Designing a minibinder against a bacterial NifU domain

A methionine on a strand of the target offers a flexible, nonpolar foothold amid largely polar surroundings. The target is a bacterial NifU N-terminal domain-containing protein, from a family involved in iron-sulfur cluster assembly.

Target sequence: MDSKQMDSKQIDAKQMALYDPKLMKSYREAQHRGELENATFVSDVKNPSCGDHVIFAGIVQNGVLMTLKFSGDGSMLSQAFAERLCNHVIGKSVPEIMALGEVEAKNILEIELGPTRLKTVYWVLTVLQKGISNHA

Starting binder, 85 residues: MSKKPISDEEAREKLLKLAEKLKGLPLDDQGQANARRLEAMGKNPKETLGASEEAIKELLRELKEKYPEYAEEFENIFRRWLANQ

In silico complex, binder last:
């Protein structure tokens, strides 16, 4: 619960990056928010650290991610990153997606964030990877 | 204009060429994802087009919104491929 302390004195410049136009565009104009009929996998995980909630549903055919949707009560950051992640991973092979790490997640995000916010971003990536690794 | 049925290899060549044309456009993130999706379908037409009906429908819908001539070409390739199966 950081808001009451931050309201009184100063706002970290990296927290202000959450208002970056690219991030807001991904959140407002998300094309992959929603449900997916006949998904081959669903990953429904709450973040134990902050209660953030992202759900991925996808279709894998012949080792390739053909489509992907996200839903849940995720924060603006989690949803914005989920949308950017969908655009990055659709059409890739399962091994390519499983190989994504923190460097790739930062590149997909394209803005600088502090360590606490970056952990949320990395967690969203792991929610997808957990789901896709369990596909049929 | 419809043409005769096409083989898996002909569909592959046509779909990959279509994906390359789409990649040549100034695409936003959604457009890039659609181009990758189209490319993936082209790499393995028999295995992907035959199994990924939901992805085909979604890709057509999304292409029609911004790139209707590409959507039309994809639909024609798919129809001609399907006619040969």
């Amino acid at each position: 619960m950081d808001s009451k302390q931050m309201d009184s004195k100063q706002i970290d410049a990296k927290q202000m990056a959450l208002y970056d136009p690219k991030l807001m565009k991904s959140y407002r104009e998300a094309q992959h928010r929603g449900e997916l009929e006949n998904a081959t996998f669903v990953s429904d995980v709450k973040n134990p650290s902050c209660g953030d909630h992202v759900i991925f549903a996808g279709i894998v055919q012949n080792g390739v991610l053909m489509t992907l949707k996200f839903s849940g009560d995720g924060s603006m950051l989690s949803q914005a990153f989920a949308e950017r992640l969908c655009n990055h991973v659709i059409g890739k092979s399962v091994p390519e997606i499983m190989a994504l790490g923190e460097v790739e997640a930062k590149n997909i995000l394209e803005i600088e964030l502090g360590p606490t916010r970056l952990k949320t971003v990395y967690w969203v990536l792991t929610v997808l990877q957990k789901g896709i690794s369990n596909h049929a | 204009m419809s043409k005769k049925p096409i083989s898996d290899e002909e569909a592959r060549e046509k779909l990959l060429k279509l994906a390359e044309k789409l990649k040549g456009l100034p695409l936003d993130d959604q457009g890039q994802a659609n181009a990758r999706r189209l490319e993936a379908m082209g790499k393995n037409p028999k295995e992907t087009l035959g199994a990924s009906e939901e992805a085909i429908k979604e890709l057509l819908r999304e292409l029609k919104e911004k790139y209707p001539e590409y959507a039309e070409e994809f639909e024609n390739i798919f129809r001609r491929w399907l006619a040969n199966q």

At the start, the binder's Ala40, Met41, Thr48 and Ala55 gather around that methionine, the target's Met66. All structures and outcomes here are predicted, and none comes from an experiment. Each round makes its substitutions in the incumbent, the best design so far.

1. What does reversing a charge in helix 3 with E47K do? Computed binding goes up sharply, and the variant becomes the incumbent. Lysine lies against the target's Asn62 just as glutamate did, so the local contact does not explain the gain. Elsewhere, the binder's Arg61 gains hydrogen bonds to the target's Gln31, while Glu58 loses one to the target's Thr67. The charge reversal may favor a slightly different seating.

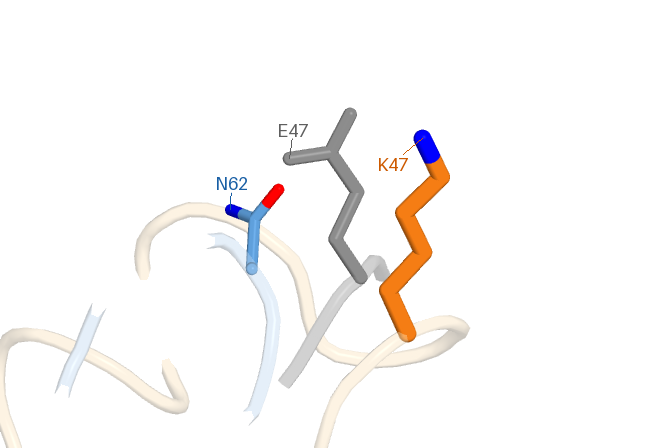
E47K beside the target's Asn62, with the old side chain in gray, the new one in orange and target residues in blue. Here and below, any dashes link polar atoms that lie close in one sampled model; the text follows the consensus of the predictions, so the two can differ.

2. How does the loop substitution S52N fare? It ranks about level with the incumbent, which stays. Asparagine keeps serine's contact with the target's Ile59 and adds a hydrogen bond to the backbone of the target's Asn38. That bond may only repay the cost of taking the polar groups out of water.

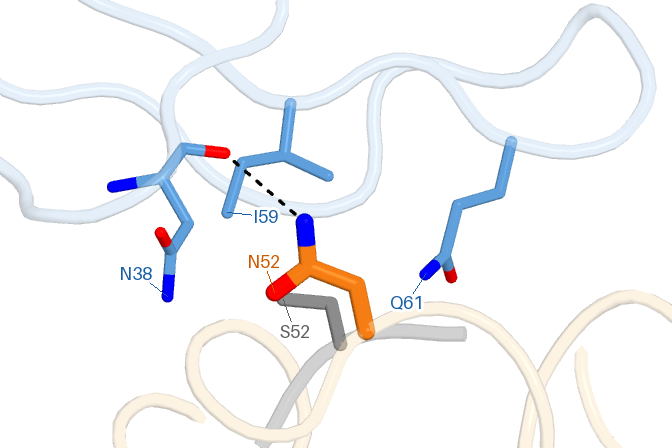
S52N with the target's Asn38, Ile59 and Gln61.

3. What follows from combining R37N and K47Q? The pair ranks far lower and is dropped. In the incumbent, Arg37 hydrogen-bonds to the target's Thr67 and Met66 backbone and rests against its Ile90, while Lys47 meets its Asn62. The variant cannot be placed reliably on the target. Both substitutions remove positive charge and reach, so either could be responsible.

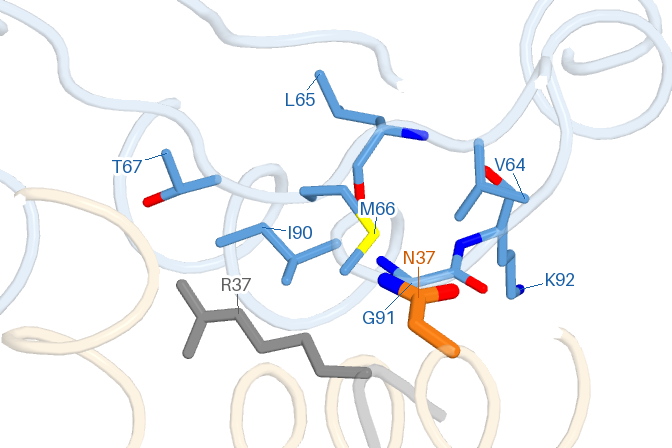
R37N laid onto the earlier design's pose, with target residues including Met66, Thr67 and Ile90.

4. What is the effect of R61Q in helix 4? The variant is expected to be a much weaker binder. Arg61 hydrogen-bonds to both backbone and side chain of the target's Gln31, whereas glutamine finds no lasting partner. The bond from the binder's Glu62 to the target's His32 also disappears. Arginine's reach seems to outweigh any repulsion from the target's nearby Lys69.

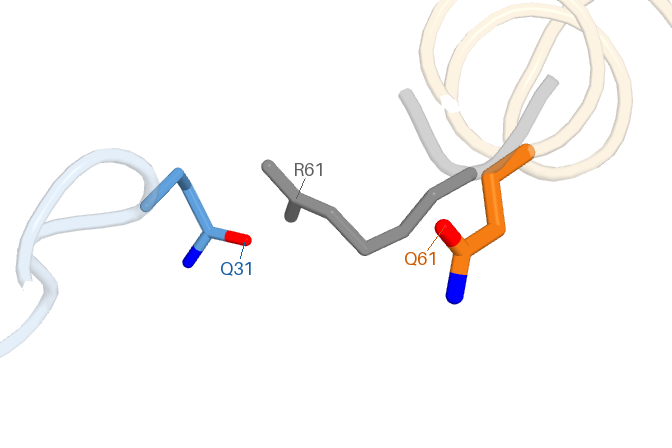
R61Q with the target's Gln31.

5. How does helix 2 respond to A33Y? Computed binding falls steeply. Ala33 fits against the target's Asn87 and Ile90, but with tyrosine no dependable binding arrangement emerges. A gap suited to a methyl group probably cannot hold an aromatic ring.

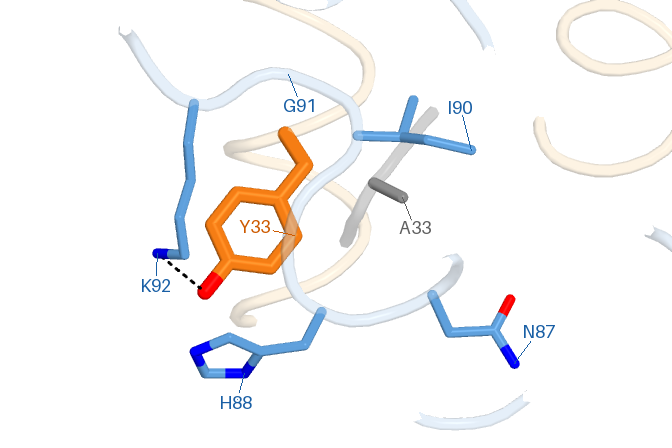
A33Y with the target's stretch from Asn87 to Lys92.

6. Where do D29G and T48H together leave the design? It ranks higher and becomes the incumbent. Position 29 in helix 2 only grazes the target's Asn87, before and after. In helix 3, Thr48 hardly reached the target's Gln61, whereas histidine hydrogen-bonds to it and also lies against the target's Asn62 and Met66. This suggests that histidine supplies the gain, though neither substitution is tested alone.

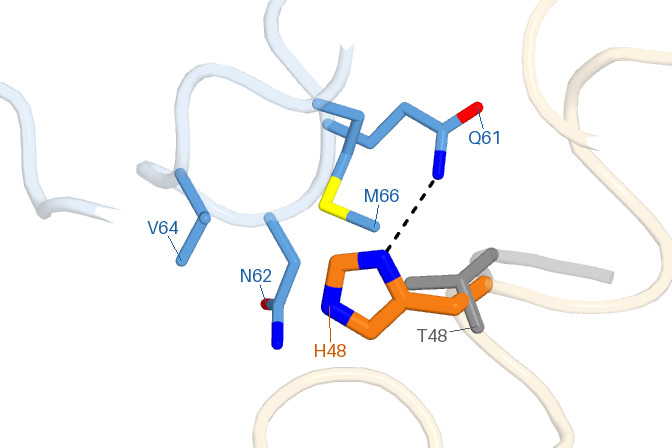
T48H with the target's Gln61, Asn62, Val64 and Met66.

7. What happens with H48F? The result is a poorer predicted binder, so histidine stays. Phenylalanine covers the same target residues and adds Val64, but its ring cannot hydrogen-bond to the target's Gln61. The position appears to reward a ring that also carries a polar group.

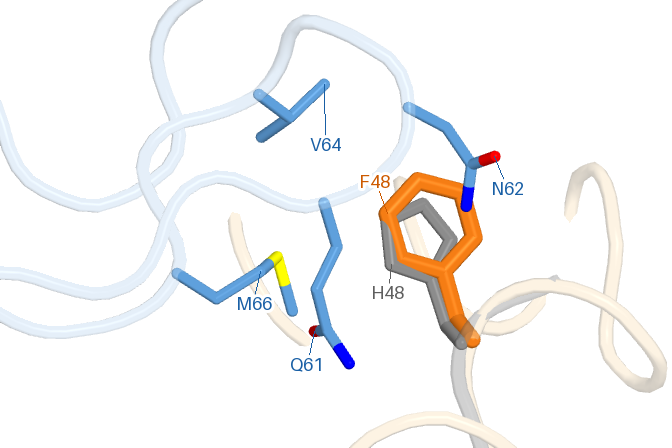
H48F with the target's Gln61, Asn62, Val64 and Met66.

8. What does A51E, also in helix 3, do? This variant ranks far below the incumbent. Alanine sits snugly against the target's Gln61, while glutamate makes only glancing contact. A longer, charged side chain may be hard to accommodate at such close quarters, although the modest contact changes do not account for so large a drop.

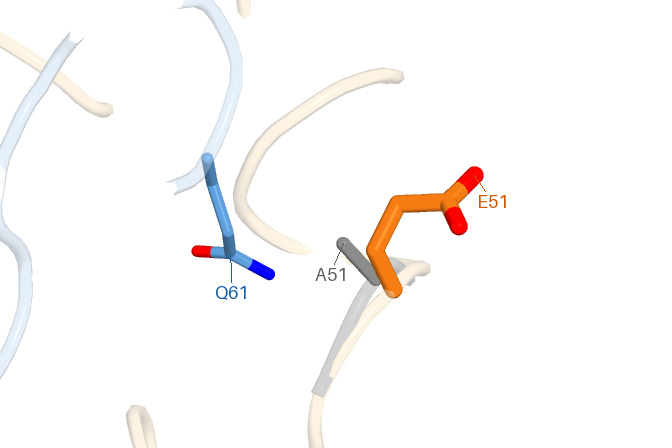
A51E with the target's Gln61.

9. How does Q30F in helix 2 compare? It is expected to be a stronger binder and takes over as the incumbent. Glutamine touched the target's Gln31, and phenylalanine spans both Gln31 and His32. The binder's Glu58 also gains contact with the target's Thr67. A flat ring can lie against amide and imidazole groups, plausibly burying more surface along this target loop.

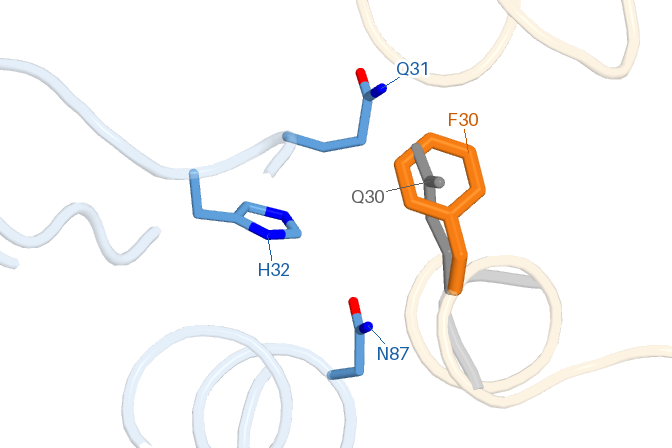
Q30F with the target's Gln31, His32 and Asn87.

10. What comes of pairing A40W with E54Y? Computed binding goes down a long way. In helix 2, tryptophan extends alanine's contact with the target's Met66 to Asn62 and Val64. In helix 4, tyrosine trades glutamate's contacts with the target's Leu36 and Ile59 for one with Asn38, still touching Glu37. Meanwhile the binder's His48 loses its hold on the target's Gln61 and Met66. Either ring could be disturbing the fit.

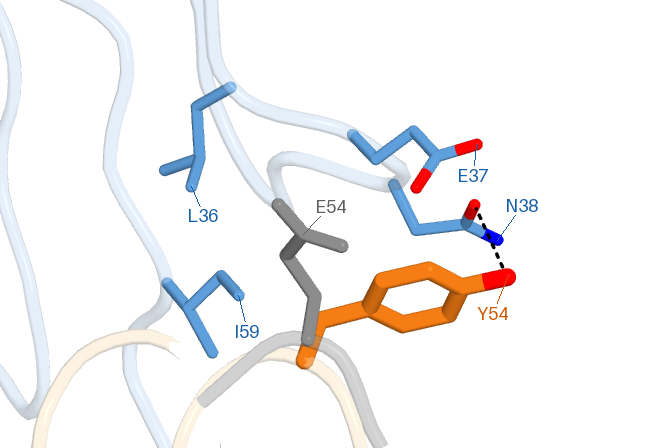
E54Y with the target's Leu36, Glu37, Asn38 and Ile59.

11. What about A40M alone? It ranks far lower, and alanine is kept. Methionine touches the target's Val64 as well as Met66, and new backbone hydrogen bonds form from helix 3. However, the binder's Ala33 loses contact with the target's Ile90, Arg37 no longer rests on the target's Met66, and His48 loses a backbone hydrogen bond to the target's Gln61. Extra bulk seems to shift the neighboring residues out of place.

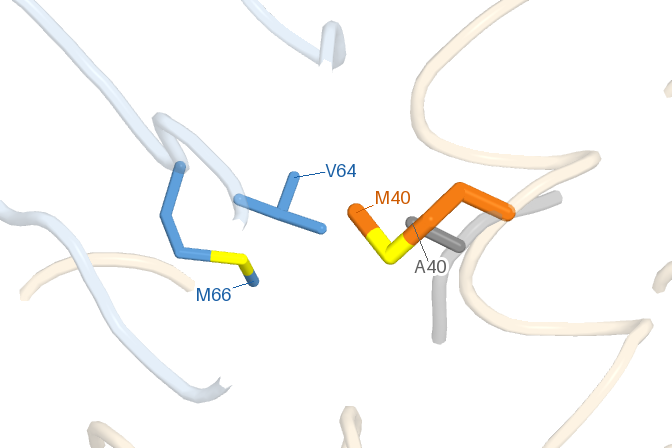
A40M with the target's Val64 and Met66.

12. How do K47R and E65D fare together? They make a much poorer predicted binder. Arginine meets the target's Asn62 as lysine did, but the shorter aspartate in helix 4 nearly loses glutamate's contact with the target's Gln31. The binder's Glu54 also leaves the target's Leu36 and Ile59. Preserving charge is not enough here, though the loss cannot be assigned to either substitution.

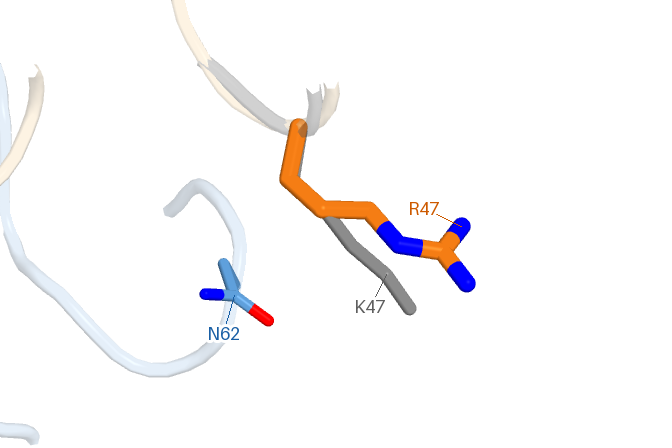
K47R with the target's Asn62.

13. What does the branched side chain of A40I do? Computed binding drops heavily. Isoleucine keeps alanine's contact with the target's Met66 and reaches its Gly91, but the binder's His48 no longer nestles against the target's Gln61 and Met66. Together with the methionine and tryptophan variants, this suggests that position 40 must stay small for its neighbors to seat properly.

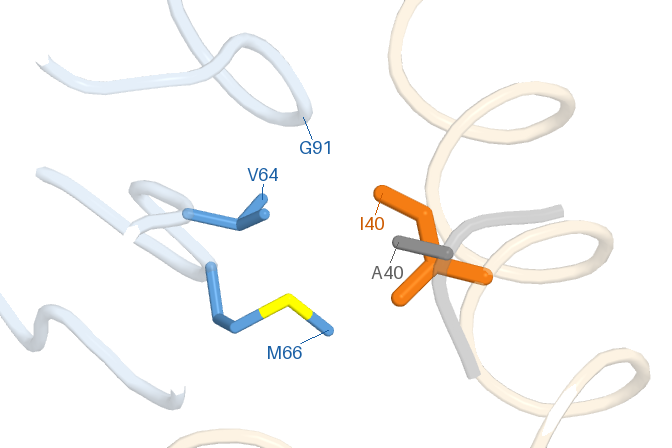
A40I with the target's Val64, Met66 and Gly91.

14. What is the result of R36Q in helix 2? The design is expected to be a far weaker binder. Arg36 hydrogen-bonds to the backbone of the target's Asn87, His88 and Ile90, where a helix ends and carbonyl groups suit a positive partner. Of these bonds, glutamine keeps only the one to Ile90. It replaces a like-charge approach to the target's Lys92 with a hydrogen bond, but that apparently cannot compensate.

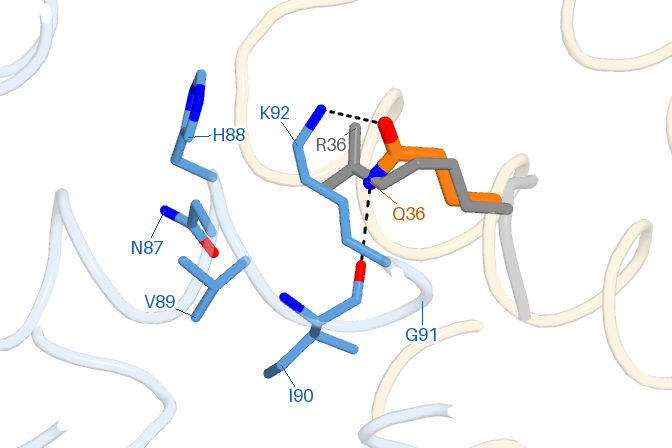
R36Q with the target's stretch from Asn87 to Lys92.

15. How does R36K combined with N44L compare? It ranks much lower, and the incumbent stands. No trustworthy placement on the target is found. Lysine keeps the charge but lacks the broad guanidinium group with which Arg36 bridges the target's backbone. That is a plausible cause, but a role for leucine cannot be excluded, even though the loop residue Asn44 only brushed the target's Asn62.

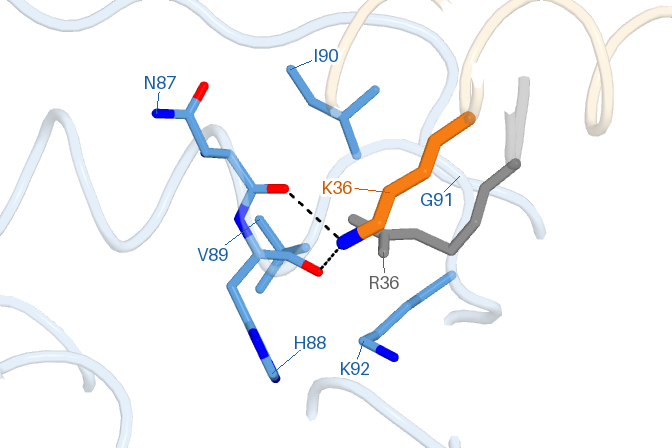
R36K with the target's stretch from Asn87 to Lys92.

16. What do G29V and E54D do together? Computed binding goes down sharply, and the pair is discarded. In the incumbent, Gly29 skims the target's Asn87, and Glu54 lies along the target's Leu36, Glu37 and Ile59. The variant's position on the target is too uncertain to read contacts from. Valine might crowd the interface, or aspartate might be too short, but the effects cannot be separated.

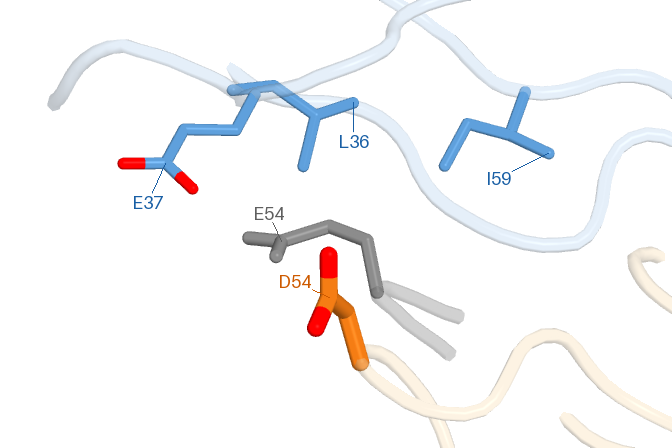
E54D laid onto the earlier design's pose, with the target's Leu36, Glu37 and Ile59.

The best design overall is the one from round 9, carrying D29G, Q30F, E47K and T48H. It ranks far higher than the start, and its interface is predicted with confidence.

Final binder: MSKKPISDEEAREKLLKLAEKLKGLPLDGFGQANARRLEAMGKNPKKHLGASEEAIKELLRELKEKYPEYAEEFENIFRRWLANQ

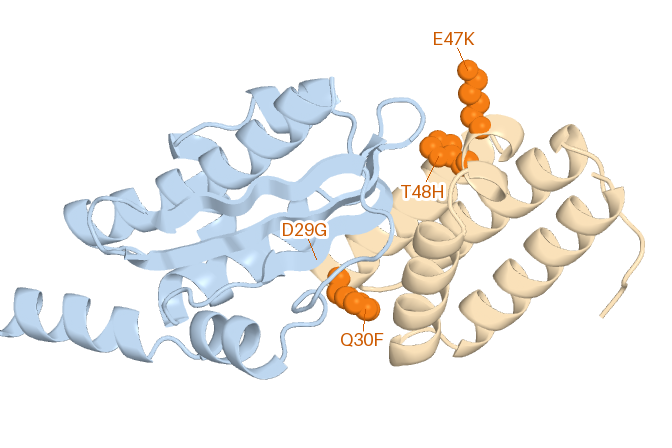
The whole final complex, with the target in pale blue, the binder in pale orange and side chains that differ from the start as orange spheres.

The predictions favor a binder that surrounds the target's Met66 without crowding it, using Arg37, Met41 and a small Ala40. Alanine is also preferred at binder position 33, against the target's Asn87 and Ile90, and at position 51, against its Gln61.

Around this center, they favor arginine at binder position 36 for the backbone at the target's helix end, and at position 61 for its Gln31. Rings suit two places: phenylalanine at position 30 beside the target's Gln31 and His32, and a hydrogen-bonding histidine at position 48 beside its Gln61. Lysine is strongly preferred to glutamate at position 47. Arg37, Glu54 and Glu65 look worth keeping, although they are changed only in pairs of substitutions.

The changes to avoid, according to the predictions, are enlarging those close-fitting alanines, shortening the arginines that reach the target's backbone, and trading the hydrogen bond at position 48 for more nonpolar contact.